# A minibinder against an Alistipes peptidylprolyl isomerase

A loop tryptophan, next to a tyrosine, marks this site on a peptidylprolyl isomerase from Alistipes sp. The site also takes in a strand and a second loop with accessible backbone. All structures and binding outcomes here are computational predictions, not measurements.

Target sequence: MKYGLFVIALCALCMAGGCAEEDVLPGQQSKMASYLSGTHQPRLMTEEEAEASLETEPQFYTAFGNTAYRYIRHYYDVERQDRVLVDWGDRVSVTLWCYEFAFKNITFEYDQVMEMIERKRTIDLPYFTNEPRWERILQAAGLNTEYWPFEARTFRVGDGTTAPGLDQSLAGCRERDTVELYMTYTMAYGDEMIGVVPYRSPVAWFVSIDKVEKTD

Starting binder: MSERREKLKDLALFFLSQFLLYYPKDSKKFKKYIKSLKKFFEKNYGVPPEEFDEIIEEVLKKL

Modelled complex:
């Protein structure tokens, strides 16, 4: 009697999909925060904490709500402040890697990946990348690169033609930045299977901002 | 050719070429994907189905 009633109610909720779908987003949000502050190398503090920090070069992430997060590598390099600032509406040309984000560190840099391959270690394979040296790596993994252009992708920041977390997270970066973006599925491809990214998948983007053309 | 039209063609090329990393050009999955992409363009970019068909025809020539 008592267990049968609860089982029926739970089965009805599961069959409706509400319980499983509701659990996905909060879990991703919690794991994002834990990854950035605890597992990422270096460990990251919030931007607000960095502003209050006594450290010389506090390593921090920028949060876009609780669904997208940005880390700018080498933020404190002296020459960085002289590079072109990315603003909304600017046209950027990027080299990018799109990974499934399993809340662990990802090696995307060609030289480090090649070292891992030479040592017969398992590498992380992106869903796609336009970095040209990766062509042979993708081919060796069984992908057909015949129709894939290994050229910089160009878009205007904020124009809505890329994943929301990619589209909305580059303002404030600078030309030649290497940027890490981590996002819940809602800022990636959501409930739509567009391209090759699976349903409700959190995504990590690694982005090299190759060129910035300022909006007039 | 308009900046909007060129942007939509570039976007379609990006999505189609990405899919072709994993699936053959003459596969049933690729044809189904084009149908899904048609709905996506209408919903998210306001592209009428007839215009999408023109865009895809042009992009497929490049592939």
């Amino acid at each position: 009697m008592k267990y049968g009633l609860f089982v029926i109610a739970l089965c009805a909720l599961c069959m409706a999909g509400g319980c499983a779908e509701e659990d996905v987003l909060p879990g991703q949000q919690s794991k994002m925060a834990s990854y950035l502050s605890g597992t990422h190398q270096p460990r990251l503090m919030t931007e607000e904490e960095a502003e209050a920090s006594l450290e010389t070069e506090p390593q921090f992430y920028t949060a876009f709500g609780n669904t997208a997060y940005r880390y700018i590598r080498h933020y404190y390099d002296v020459e960085r402040q002289d590079r072109v600032l990315v603003d909304w509406g600017d046209r950027v040309s990027v080299t990018l890697w799109c990974y499934e984000f399993a809340f662990k560190n990802i090696t995307f840099e060609y030289d480090q990946v090649m070292e891992m391959i030479e040592r017969k270690r398992t590498i992380d394979l992106p869903y796609f990348t336009n970095e040209p040296r990766w062509e042979r790596i993708l081919q060796a993994a069984g992908l057909n690169t015949e129709y894939w252009p290994f050229e910089a992708r160009t878009f205007r920041v904020g124009d809505g033609t890329t994943a929301p977390g990619l589209d909305q997270s580059l303002a404030g970066c600078r030309e030649r930045d290497t940027v890490e973006l981590y996002m819940t599925y809602t800022m990636a491809y959501g409930d739509e299977m567009i391209g090759v990214v699976p349903y409700r998948s959190p995504v990590a983007w690694f982005v090299s901002i190759d060129k910035v053309e300022k909006t007039d | 050719m308009s900046e909007r039209r060129e942007k939509l063609k570039d976007l379609a090329l990006f999505f189609l070429s990405q899919f072709l990393l994993y699936y053959p050009k003459d596969s049933k999955k690729f044809k189904k994907y084009i149908k899904s992409l048609k709905k996506f363009f209408e919903k998210n970019y306001g592209v009428p189905p007839e215009e999408f068909d023109e865009i895809i025809e042009e992009v497929l020539k490049k592939l």

The binder has 63 residues, so every higher residue number belongs to the target. Each variant is built on, and compared with, the incumbent, the best design so far.

## The two helices and the target loops

Carrying F19→I + Y33→H, the binder is predicted to bind less well than the starting design. I19 reaches target I194, and H33 keeps the hydrogen bond to the G195 backbone while adding M193. Binder Q18, however, loses its bond and packing with V196, which may outweigh these gains.

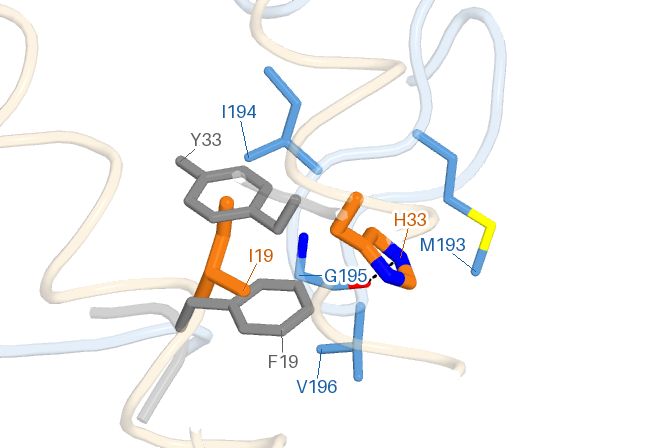
Y33→H and F19→I beside M193, I194, G195 and V196, with old side chains gray, new ones orange and target residues blue. These views use one predicted model apiece and draw its polar contacts as dashes; some don't hold up in repeat predictions, and the text doesn't count them.

The S17→R + Q18→N + K25→L + Y33→H variant's modelled grip is tighter than before, and it becomes the incumbent. The long R17 bonds to the Y147 backbone, while the shorter amide of N18 bonds to the backbone of Y127 as well as V196. L25 leaves Y147, and H33 adds M193. The new hydrogen bonds plausibly help, although no swap is isolated.

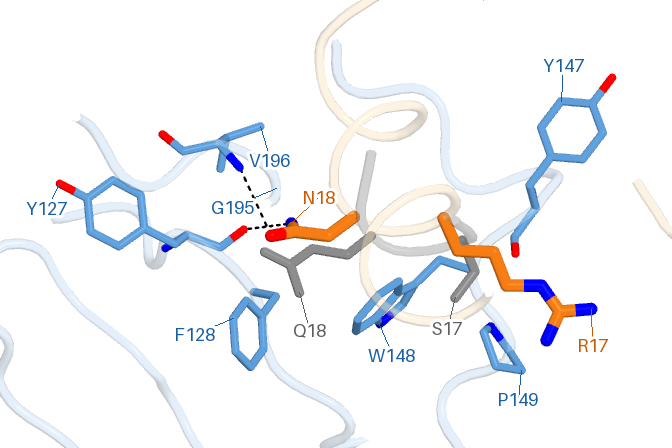
Q18→N and S17→R with target Y127, F128, Y147, W148 and V196.

Where F14→W + Y22→R is made, predicted affinity is roughly preserved, and the incumbent stays. W14 meets the same F128, W148 and R153 as phenylalanine. R22 gives up the bond to the P126 backbone but still lies against L143 and V196, suggesting that its aliphatic stem can replace the ring.

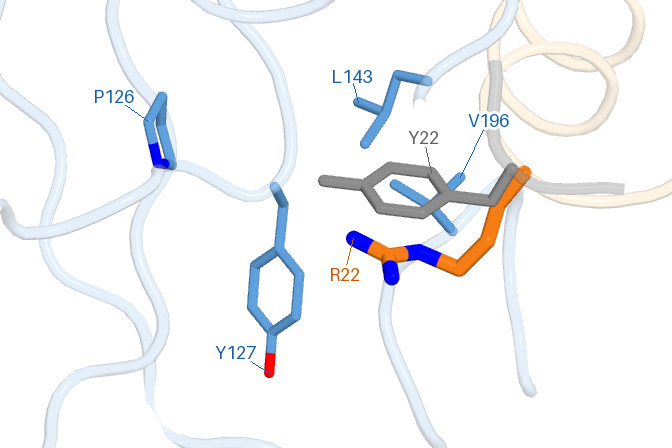
Y22→R with target P126, Y127, L143 and V196.

N18→H + F19→N + L21→F + Y22→L amounts to a large predicted downgrade, with no reliable bound arrangement. In the incumbent, N18, L21 and Y22 all bond to target backbone, and L21 rests on T145 and W148. Reshaping them together may spoil that fit.

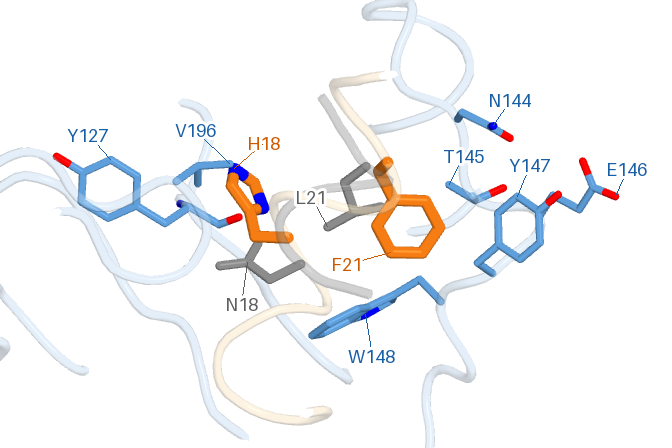
N18→H and L21→F, overlaid on the earlier design's pose, near target Y127, N144, W148 and V196.

In silico, the L11→Y + L20→Q + Y23→N + F40→Q variant's affinity declines. Y11 moves from T161 to I194, Q20 stays on Y147, and N23 only grazes V196. Q40 exchanges packing on Y189 and I194 for contact with E192 and a bond to the M193 backbone, perhaps a poor return for the lost hydrophobic surface.

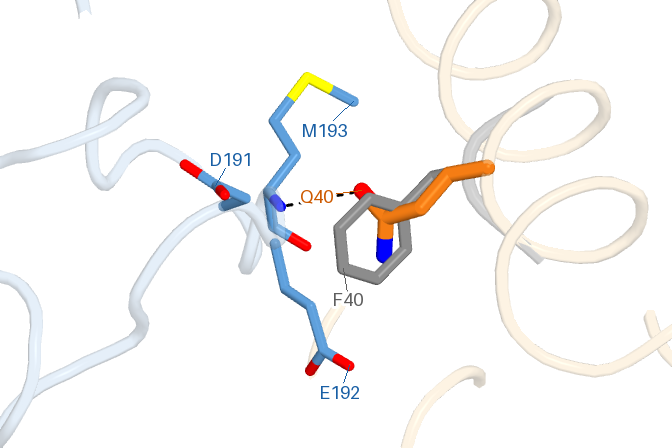
F40→Q near target D191, E192 and M193, with the old binder overlaid on the new pose.

With R17→E + H33→Q, computed affinity decreases. E17 touches W148 and P149 but abandons Y147, and Q33 keeps the G195 bond but leaves M193. Binder N18 also loses its bonds to target backbone, so the cost may extend beyond the swapped positions.

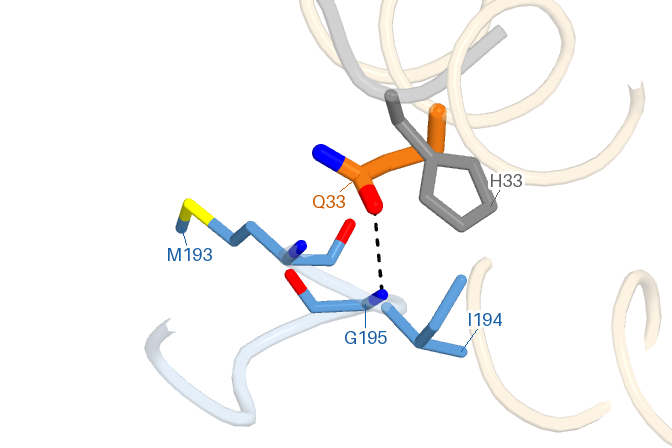
H33→Q with target M193, I194 and G195.

## Around target Y147 and W148

Carrying R17→V + L21→I + H33→K + F40→I, the binder is severely impaired in predicted binding and cannot be placed with confidence. The original residues contact both target loops. The three β-branched replacements are also less suited to helices, which may contribute.

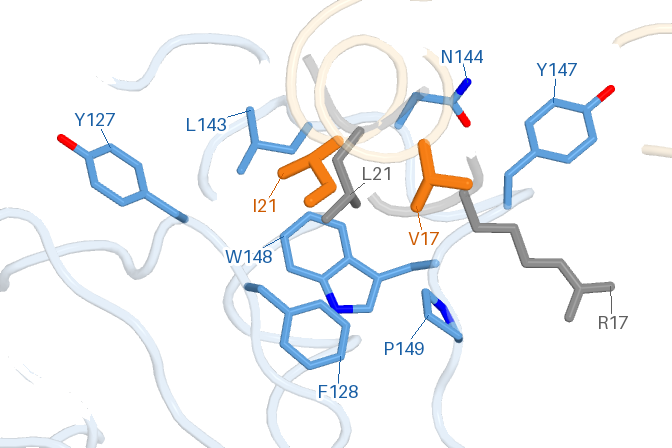
L21→I and R17→V with target L143, N144, Y147 and W148.

The R17→Y + L20→E variant's expected grip is far looser than the incumbent's, and no dependable complex emerges. R17 and L20 both cover target Y147. Removing arginine's hydrogen-bonding tip while placing a carboxylate by that ring may undermine the patch.

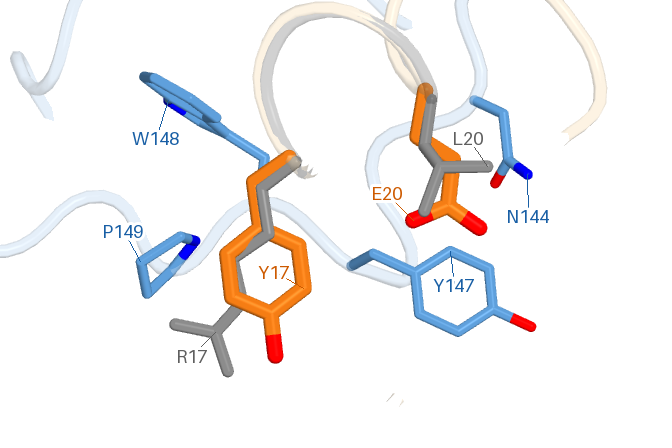
R17→Y and L20→E, overlaid on the earlier design's pose, near target N144, Y147, W148 and P149.

Where L11→Q + F14→I + R17→F + H33→R is made, modelled affinity falls sharply. Q11 trades T161 for a bond to R153, and R33 retains histidine's contacts. I14 no longer reaches F128 or W148, and F17 lies against Y147 without bonding to its backbone. These two losses are plausible causes.

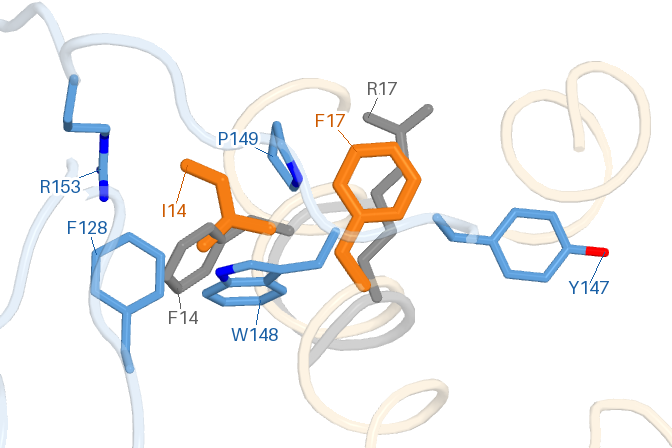
R17→F and F14→I with target F128, Y147, W148 and R153.

F15→V + R17→A + F19→N + L21→Y represents a predicted downgrade. Y21 spreads onto F128 and L143, and N19 meets G195, but V15 loses Y189 and A17 loses the Y147 bond. Binder Y22 also releases the P126 backbone. The extra packing apparently fails to compensate.

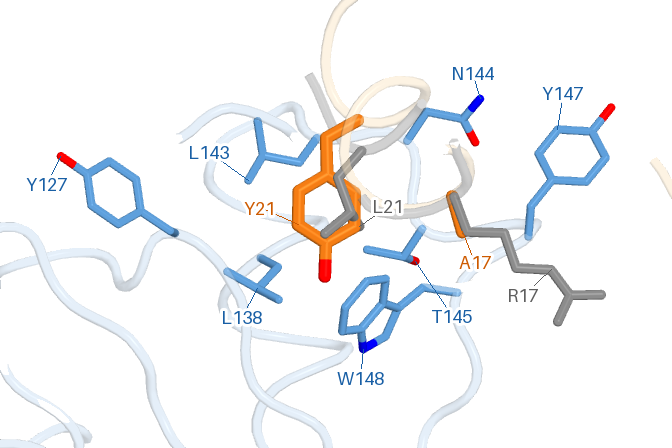
L21→Y and R17→A with target L143, N144, T145, Y147 and W148.

## Along target M193 to G195

In silico, the F15→N + S36→N variant's affinity improves, making it the incumbent. N15 gives up Y189 but still touches I194, and its amide bonds to the backbones of M193 and G195, as a phenyl ring cannot. N36 contacts M193, as serine does, now joined by binder L37 and F40. Pairing with the loop backbone may explain the gain, even though H33 loses its G195 bond.

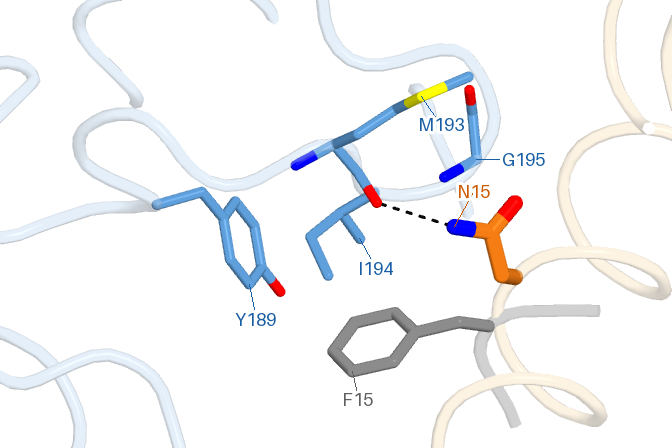
F15→N with target Y189, M193, I194 and G195.

With N15→F + L37→V, computed affinity decreases. F15 recovers Y189 at the expense of the backbone bonds, and the smaller V37 leaves M193, as do H33 and N36. This supports a role for N15, although the second swap prevents a clean test.

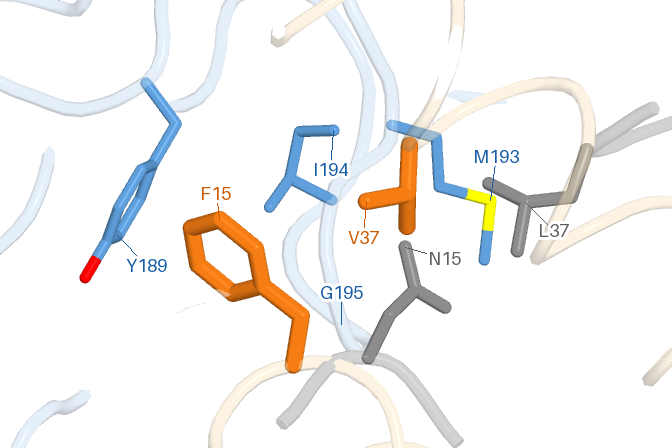
N15→F and L37→V with target Y189, M193, I194 and G195.

## The contact face of the first helix

Carrying F14→Y + L63→V, the binder is greatly impaired in predicted binding. Y14 keeps F128 and W148 but loses I194, while V63 still touches Y147. The added hydroxyl may sit poorly among hydrophobic groups, but the contacts alone do not explain so large a drop.

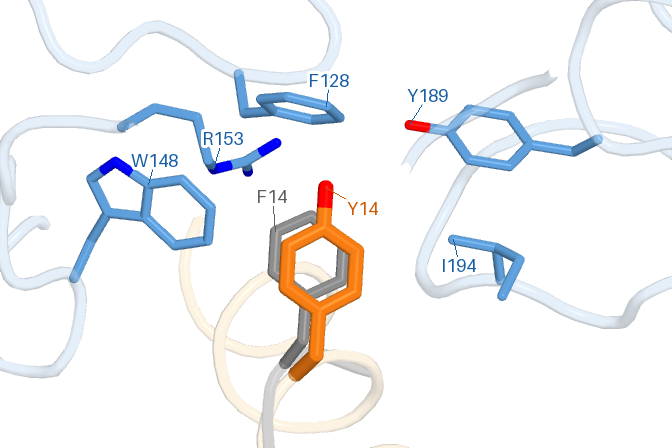
F14→Y with target F128, W148, R153, Y189 and I194.

The L11→E + R17→D + L20→M + Y22→A variant's modelled grip is far looser, with no trustworthy placement. L11 is peripheral in the incumbent, whereas R17 and L20 hold Y147, and Y22 spans L143 and V196. Shortening positions 17 and 22 may strip away support in both places.

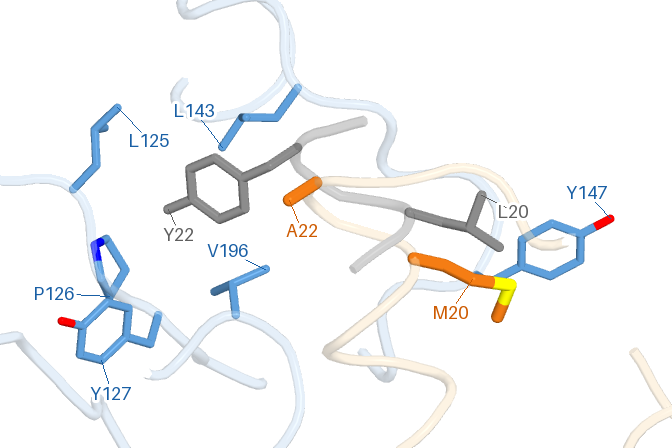
Y22→A and L20→M with target P126, L143, Y147 and V196.

Where N18→Q + K39→R is made, expected affinity is about preserved, and the incumbent stays. Q18 makes the same bonds to the Y127 and V196 backbones, so either amide seems to serve in this background. Neither residue at position 39 has a lasting target contact.

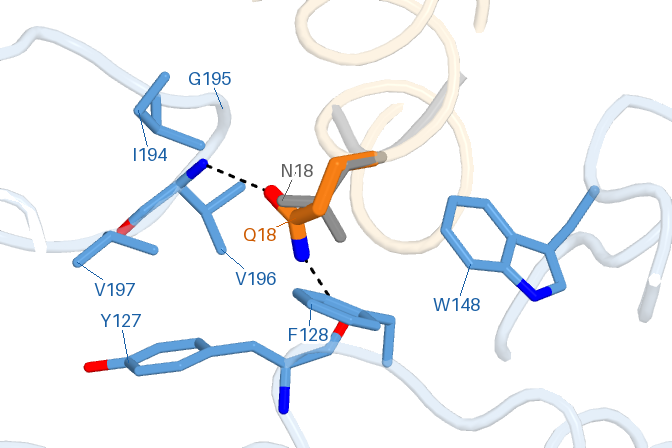
N18→Q with target Y127, F128, G195 and V196.

F14→W + F19→L + L20→M + Y45→F is a predicted downgrade. W14 and M20 retain their predecessors' partners, but L19 loses V196. F45, lacking the hydroxyl, loses both the hydrogen bond and the packing with E192. A weaker hold on this loop is a likely explanation.

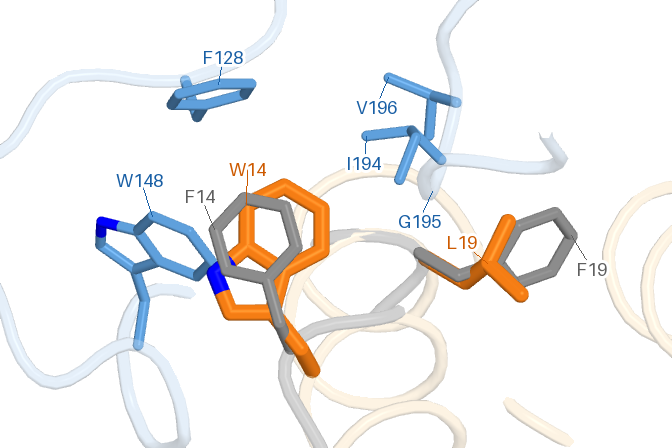
F14→W and F19→L with target F128, W148, I194, G195 and V196.

## The whole interface

The best design carries F15→N + S17→R + Q18→N + K25→L + Y33→H + S36→N. Its interface is confidently modelled, and it is predicted to bind better than the start.

Final binder: MSERREKLKDLALFNLRNFLLYYPLDSKKFKKHIKNLKKFFEKNYGVPPEEFDEIIEEVLKKL

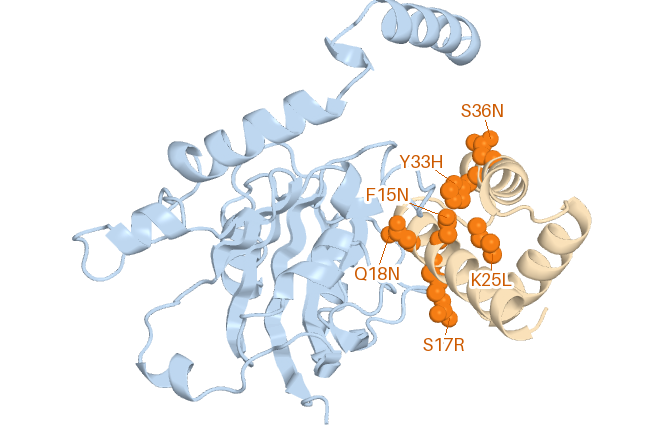
The final complex, with the target pale blue, the binder pale orange and side chains that differ from the start as orange spheres.

The predictions favor a first helix that combines hydrogen bonds to target backbone with hydrophobic packing. The preferred polar residues are asparagine at 15 for M193 and G195, arginine at 17 for Y147, and asparagine or glutamine at 18 for Y127 and V196. Around them, they favor phenylalanine at 14 against F128 and W148, phenylalanine at 19 against G195 and V196, and leucines at 20 and 21 on the Y147 and W148 loop. Position 22 suits a side chain long enough to span L143 and V196. On the second helix, H33, N36, L37 and F40 gather around target M193, and Y45 bonds to E192.

The predictions disfavor replacing R17, F19, L20 or L21, shrinking Y22 or F40, and placing isoleucine or tyrosine at 14. Because every variant combines swaps, each of these single-position preferences remains an inference.